# Designing a nanobody against a response regulator receiver domain

The target is a response regulator receiver domain protein from Alphaproteobacteria.

Target sequence: MTAADPTCLRNKRILVVEDEMLIALAYEDMLTGLGCVPIGPAPSVERALLLLDDHVPDAAILDGNLNGQLSTPVAQRLCDGNIPFLLVTGYETMATADPVLRHARRVSKPVNPRRLLAEMVQAFCAC

Starting nanobody, numbered sequentially along the chain: QVQLQESGGGLVQAGGSLRLSCAGSGREFSDYLFAWFRQAPGKEREFVSSISLERDTTVYRDSVKGRFTIARDNAANAVYLQMNSLKPEDTAVYYCAAFNLDDYQYYWGQGTQVTVSS

The predicted pose of the binder on its target:
């Protein structure tokens, strides 16, 4: 019984979409330590969409708000491509009206690394 | 839960060198990613360099690559920025920052002034 067994995450290409640079670097450091291959980081909706034009990641970690812009277009592109993602949100963004964000698997800020790992295993390893 | 204090700034001629230090206090210094940022008058704060947790992976802004070196000494609870071949455009207040996912919070120092005269 190891709900947080990270072995299934090895070699997965994971897109990081996060506008705060040190946070994005911390995600990449964690992903590299798990044996994942980080793609990005993409600090904006525009850059994330450009990366998705050139890459098909296995999964994504997506901030809900990028410099004041909702990440809806990125989430929609990921859904359209059947790419699983985790939406990282602050408590005030839980009230968004956008269906793709409302129905996304969420990880609330502040992010707990053990919880993030457990959510990644559940979301990224099931298919 | 880390407190940061920068030192080592000052006035230097173009082509010269300075070594900045960022002294940390608090628990689990080795659990933080560290970075240097700088801010010139009238400009936005910009990234200079970062160093990862235990792997010592470093990242540099293109304009300082090859001239600046970031290093960490976890036993001394310190991060350093060796600045060589300094140019007048390097003039700024330099800030040390720390971050980790456990806290999900930035920690900032007060800054140290670097002035490069031509």
């Amino acid at each position: 019984m190891t709900a947080a067994d990270p072995t299934c995450l090895r070699n997965k290409r994971i897109l990081v979409v996060e506008d705060e640079m040190l946070i994005a670097l911390a995600y990449e450091d964690m992903l590299t330590g798990l044996g994942c291959v980080p793609i990005g980081p993409a600090p904006s909706v525009e850059r994330a969409l450009l990366l998705l034009d050139d890459h098909v990641p296995d999964a994504a970690i997506l901030d809900g708000n990028l410099n004041g812009q909702l990440s809806t277009p990125v989430a929609q592109r990921l859904c359209d491509g059947n790419i699983p993602f985790l939406l990282v949100t602050g408590y005030e963004t839980m009230a968004t009206a956008d269906p793709v964000l409302r129905h996304a698997r969420r990880v609330s800020k502040p992010v707990n690394p053990r919880r993030l790992l457990a959510e990644m295993v559940q979301a990224f390893c099931a298919c | 839960q880390v407190q940061l204090q920068e030192s080592g700034g000052g006035l230097v001629q173009a082509g010269g060198s300075l070594r900045l230090s960022c002294a940390g206090s608090g628990r689990e210094f080795s659990d933080y990613l560290f970075a240097w940022f700088r801010q010139a008058p009238g400009k936005e704060r910009e990234f200079v360099s970062s160093i990862s947790l235990e792997r010592d992976t470093t990242v540099y802004r293109d304009s300082v690559k090859g001239r600046f070196t970031i290093a960490r000494d976890n036993a001394a609870n310190a991060v350093y920025l060796q600045m060589n071949s300094l140019k007048p455009e390097d003039t700024a207040v330099y800030y040390c920052a720390a971050f980790n996912l456990d806290d999900y919070q930035y920690y900032w120092g007060q800054g140290t002034q670097v002035t490069v005269s031509s």

All structures and binding changes here are computed predictions, not laboratory measurements.

## 1. Tyr104→Phe

The binder's Tyr104, in CDR3, rests against target Ile23, Lys109, Pro110 and Val111. Swap in Tyr104→Phe and predicted binding ends up far weaker than in the starting design, which remains the current lead. The variant cannot be placed reliably on the target. Only a hydroxyl is removed, and the packing contacts do not explain so large a loss.

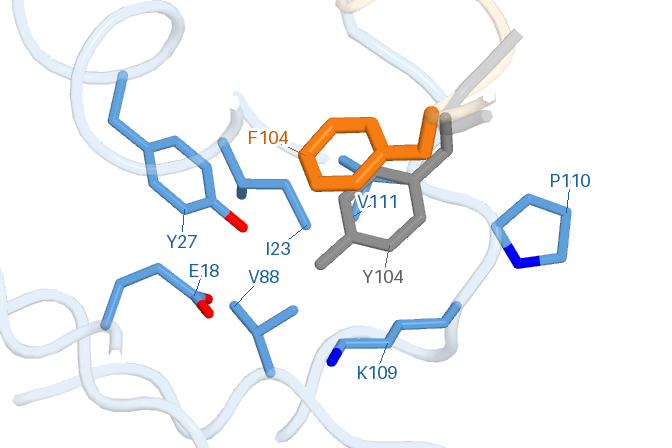
Tyr104→Phe, with the old side chain gray, the new one orange, and target residues including Ile23, Lys109 and Val111 blue. Here and below, any dashes link polar atoms that lie close in one sampled model; the text counts only contacts that most of the models share.

## 2. Leu33→Ile

In CDR1, Leu33 touches target Leu22 and Leu25. I'd call Leu33→Ile neutral for predicted binding, and it is not kept. Isoleucine meets target Leu25 and Ala26, probably trading one hydrophobic contact for a comparable one.

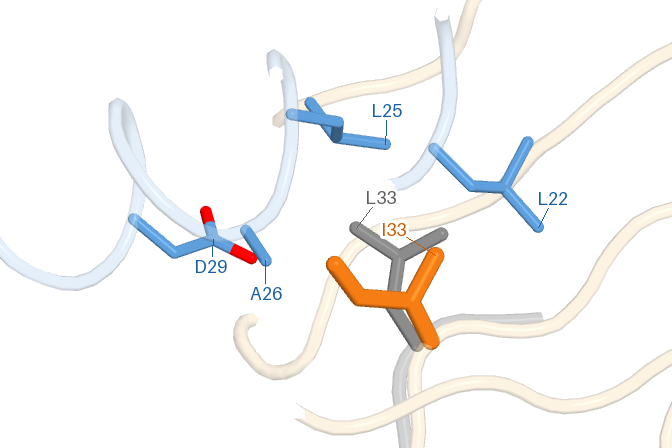
Leu33→Ile beside target Leu22, Leu25 and Ala26.

## 3. Asp102→Ile

Asp102 in CDR3 lies against target Pro113. If Asp102→Ile is introduced, binding is expected to stay about the same, so aspartate stays. Isoleucine touches the same proline, while the binder's Leu101 loses contact with it. This site seems to accept either a charged or a nonpolar side chain.

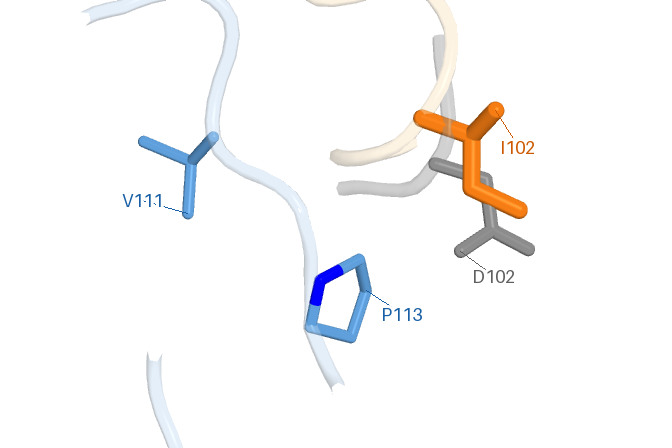
Asp102→Ile near target Val111 and Pro113.

## 4. Thr57→Arg and Tyr106→Arg

Thr57 in CDR2 has no consistent target partner. Tyr106 in CDR3 hydrogen-bonds to target Glu20 and the backbone of Leu22, and leans on Leu22 and Ile23. The predicted call on Thr57→Arg with Tyr106→Arg: it enhances binding. This variant becomes the current lead.

Arg57 forms a salt bridge with target Asp29 and touches Thr32. Arg106 forms one with target Glu20 and stays against Leu22, which the binder's Ala97 now also contacts. Pairing positive side chains with the target's acids is a plausible reason, though neither mutation can be credited alone.

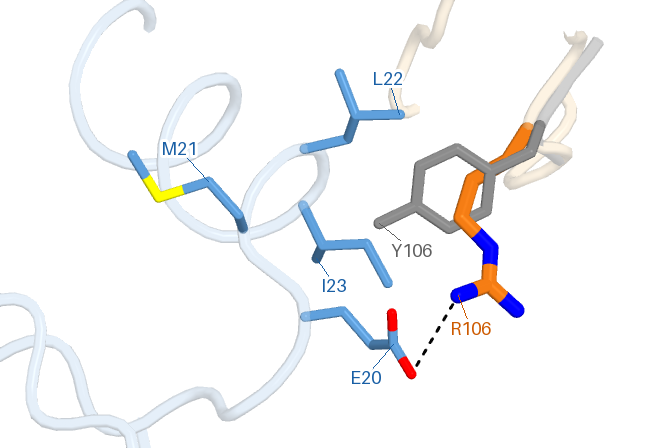
Tyr106→Arg with target Glu20, Met21, Leu22 and Ile23.

## 5. Tyr104→Phe and Arg106→Pro

Tyr104 still contacts target Ile23, Lys109, Pro110 and Val111, while Arg106 engages target Glu20 and Leu22. When Tyr104→Phe and Arg106→Pro enter the current lead, modelled binding declines, and neither is kept.

Here Phe104 retains the tyrosine's partners. Pro106 loses the salt bridge and only grazes target Leu22, and framework Phe47 parts from target Met21. The missing charge pair may contribute, but Tyr104→Phe is costly by itself in variant 1, so the blame cannot be assigned.

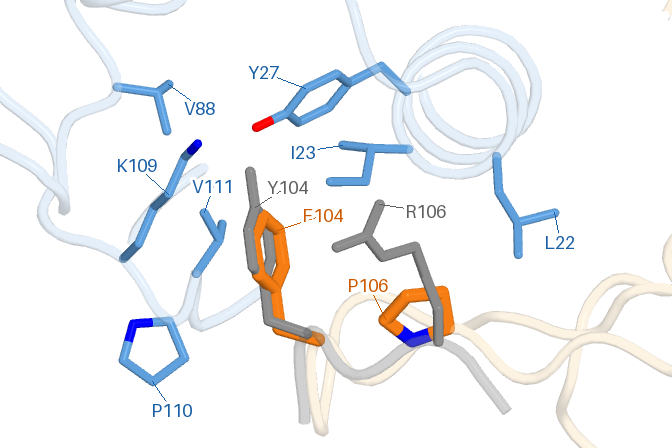
Tyr104→Phe and Arg106→Pro with target residues including Leu22, Ile23 and Val111.

## 6. Ala35→Asp and Leu53→Gly

Ala35 in CDR1 lightly touches target Leu22, and Leu53 in CDR2 just reaches target Asp29. Swapped into the current lead, Ala35→Asp and Leu53→Gly severely impair predicted binding and are dropped. No dependable model of the complex emerges. A charge beside the target's leucine may be unfavorable, and glycine may loosen CDR2, but the two effects cannot be separated.

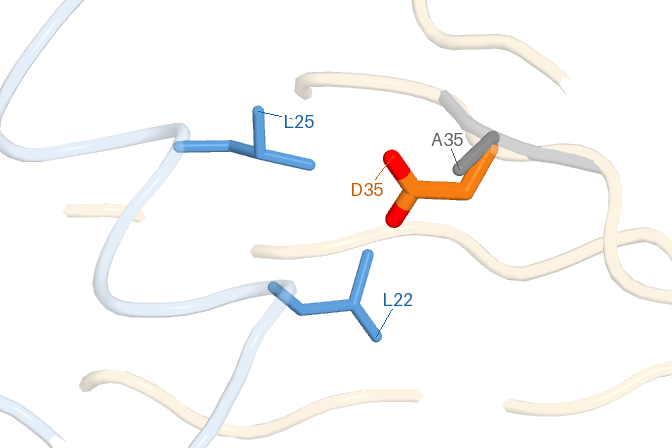
Ala35→Asp, laid onto the earlier design's pose, near target Leu22 and Leu25.

## 7. Leu53→Gly and Arg57→Pro

Leu53 skims target Asp29, while Arg57 pairs with that acid and touches target Thr32. Swap in Leu53→Gly and Arg57→Pro and the nanobody ends up a far weaker predicted binder, so the current lead stands.

Gly53 makes no lasting contact, and Pro57 only brushes target Asp29. Besides removing a salt bridge, the pair may distort CDR2, since glycine frees the backbone and proline restricts it.

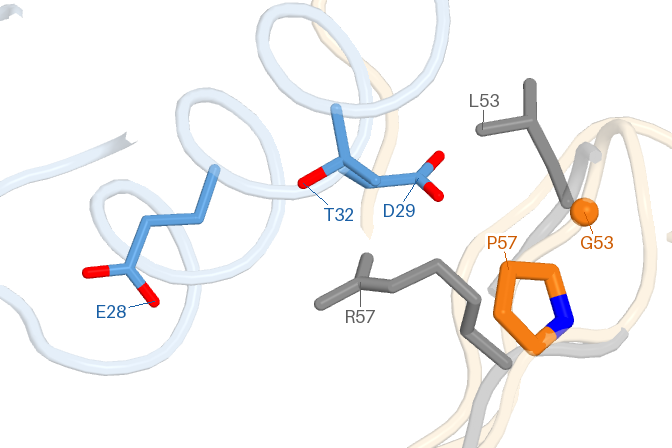
Leu53→Gly and Arg57→Pro with target Glu28, Asp29 and Thr32.

## 8. Glu54→Arg

Glu54 in CDR2 makes marginal contact with target Asp29. I'd call Glu54→Arg neutral for modelled binding, and it is not carried forward. A positive charge near an acid might seem attractive, yet Arg54 finds no steady partner, and the binder's Arg57 loses its salt bridge to Asp29. That bridge may therefore be dispensable.

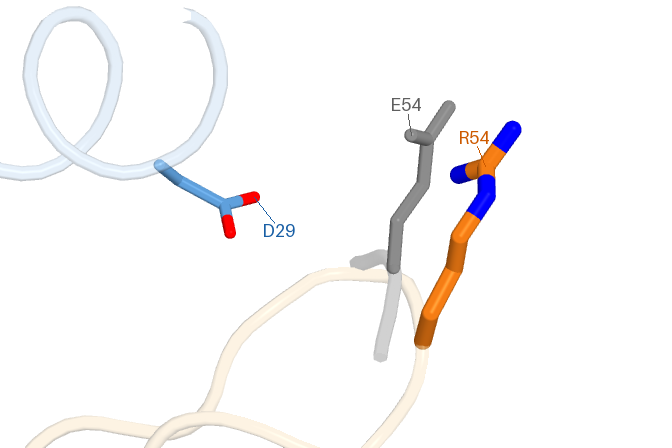
Glu54→Arg near target Asp29.

## 9. Ala97→Tyr and Leu101→Trp

In CDR3, Ala97 touches target Leu22, and Leu101 sits against target Ala26, Tyr27, Met30 and Pro113. If Ala97→Tyr and Leu101→Trp are introduced, binding is predicted to weaken greatly, so both are discarded.

Tyr97 still meets target Leu22, and Trp101 exchanges target Met30 for Val111. The binder's Ser52 gains a hydrogen bond to target Asp29, but its Phe99 and Asp102 lose target Leu22 and Pro113, respectively. One or both larger rings may crowd the loop out of position.

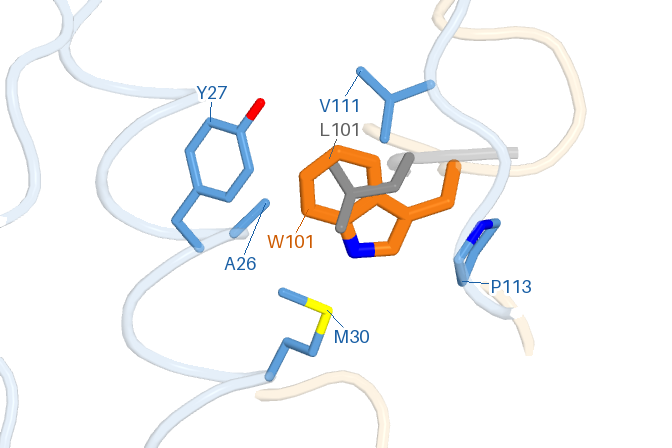
Leu101→Trp among target Ala26, Tyr27, Met30, Val111 and Pro113.

## 10. Phe99→Leu

Phe99 in CDR3 covers Leu22, Ile23 and Ala26 on a target helix. The prediction for Phe99→Leu is enhanced binding, making this variant the current lead.

Leucine keeps the same partners. In CDR2, Ser52 gains a hydrogen bond and Arg55 a salt bridge, both to target Asp29. Meanwhile the binder's Leu101 and Asp102 leave target Pro113, and Leu101 also leaves target Tyr27. A smaller hydrophobic side chain may let the binder settle differently against the helix.

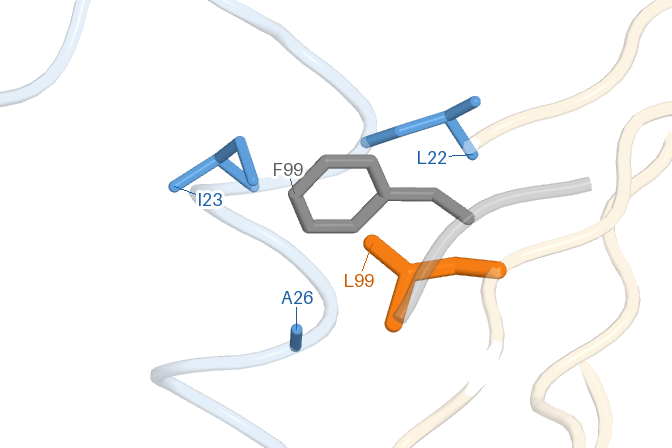
Phe99→Leu against target Leu22, Ile23 and Ala26.

## 11. Tyr104→Pro

Tyr104 now spans target Ile23, Ala26, Tyr27, Val111 and Pro113. When Tyr104→Pro is introduced into the current lead, computed binding declines sharply, so tyrosine stays.

Proline reaches only target Pro110. The binder's Arg55 loses target Asp29, and its Arg106 packs less against target Glu20. Gains elsewhere, including a hydrogen bond from Arg57 to the target's Asp29 backbone, do not compensate. Losing the broad ring and constraining CDR3 probably both matter.

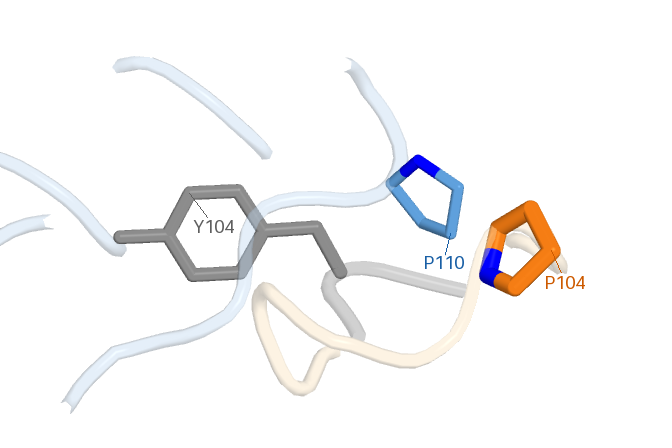
Tyr104→Pro near target Pro110, with the old binder laid onto the new pose.

## 12. Leu53→Val

The binder's Leu53 now has no persistent target contact. Swapped into the current lead, Leu53→Val leaves predicted binding essentially unaltered and is not adopted. Valine also stays clear of the target, which likely explains the tolerance.

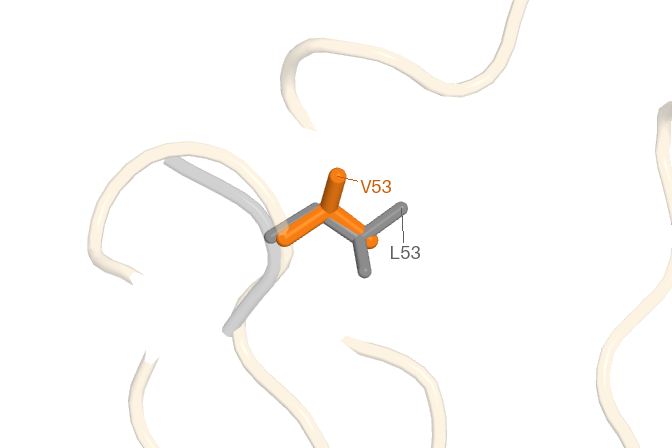
Leu53→Val, with no target residue close enough to draw.

## 13. Leu99→Ile

Leu99 lies on target Leu22, Ile23 and Ala26. Swap in Leu99→Ile and the nanobody ends up a stronger predicted binder, becoming the current lead. The partners are unchanged, so contacts do not explain the gain. Branching nearer the backbone may improve the fit or steady CDR3.

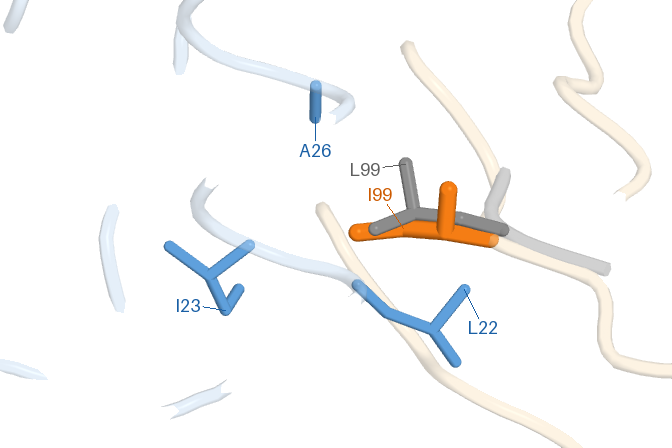
Leu99→Ile against target Leu22, Ile23 and Ala26.

## 14. Arg55→Thr

Arg55 in CDR2 lies along target Asp29 and forms a salt bridge with it. I'd call Arg55→Thr neutral for expected binding, and arginine is retained. Threonine scarcely reaches the acid, and the binder's Ser52 loses its hydrogen bond there. These interactions may be redundant while Arg57 still pairs with target Asp29.

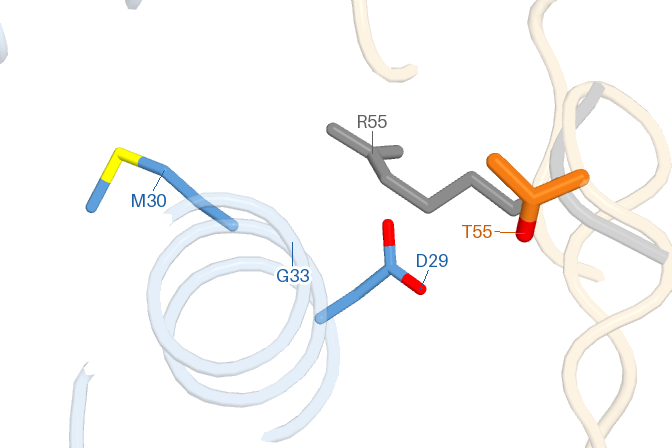
Arg55→Thr near target Asp29, Met30 and Gly33.

## 15. Tyr107→Phe

Tyr107 in CDR3 has only glancing contact with target Leu22. If Tyr107→Phe is introduced, binding is predicted to stay about the same, and the current lead is unchanged. Phenylalanine is equally peripheral, suggesting the hydroxyl contributes little here.

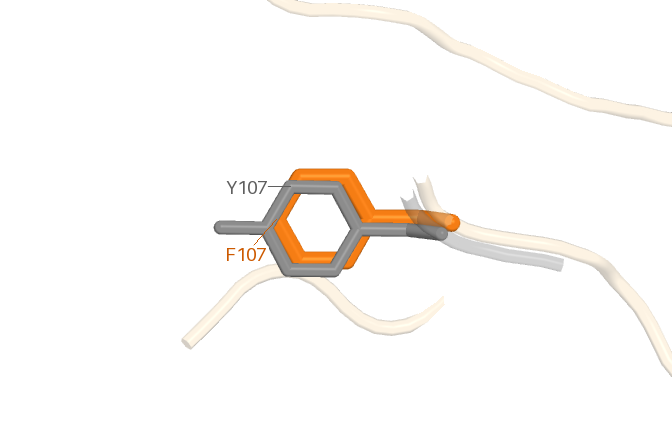
Tyr107→Phe, with no target residue near enough to show.

## What the target wants

The best design is variant 13, which carries Thr57→Arg, Phe99→Ile and Tyr106→Arg and is predicted to bind far better than the start.

Final sequence: QVQLQESGGGLVQAGGSLRLSCAGSGREFSDYLFAWFRQAPGKEREFVSSISLERDRTVYRDSVKGRFTIARDNAANAVYLQMNSLKPEDTAVYYCAAINLDDYQRYWGQGTQVTVSS

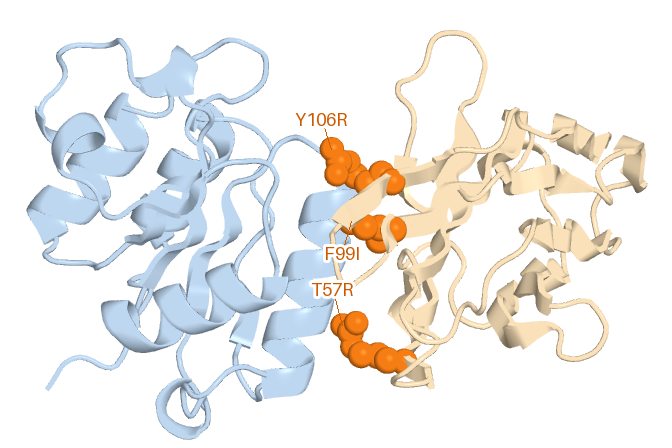
The final complex, with the target pale blue, the binder pale orange, and side chains that differ from the start as orange spheres.

The predictions favor hydrophobic cover over the target helix from Met21 to Tyr27, supplied by the binder's Leu33, Phe37, Phe47, Ala97, Ile99, Leu101 and Trp108. At binder position 99, isoleucine is preferred to leucine, and leucine to phenylalanine. Position 104 favors tyrosine, which reaches from that helix to target Val111 and Pro113.

They also favor arginines at binder positions 57 and 106, introduced together, facing target Asp29 and Glu20. Further contacts to Asp29 from the binder's Ser52 and Arg55 appear optional.

The predictions argue against replacing Tyr104, even with phenylalanine. On the less certain evidence of paired mutations, they also disfavor aspartate at binder position 35, glycine at 53, proline at 57 or 106, and bulky aromatics at 97 and 101 together.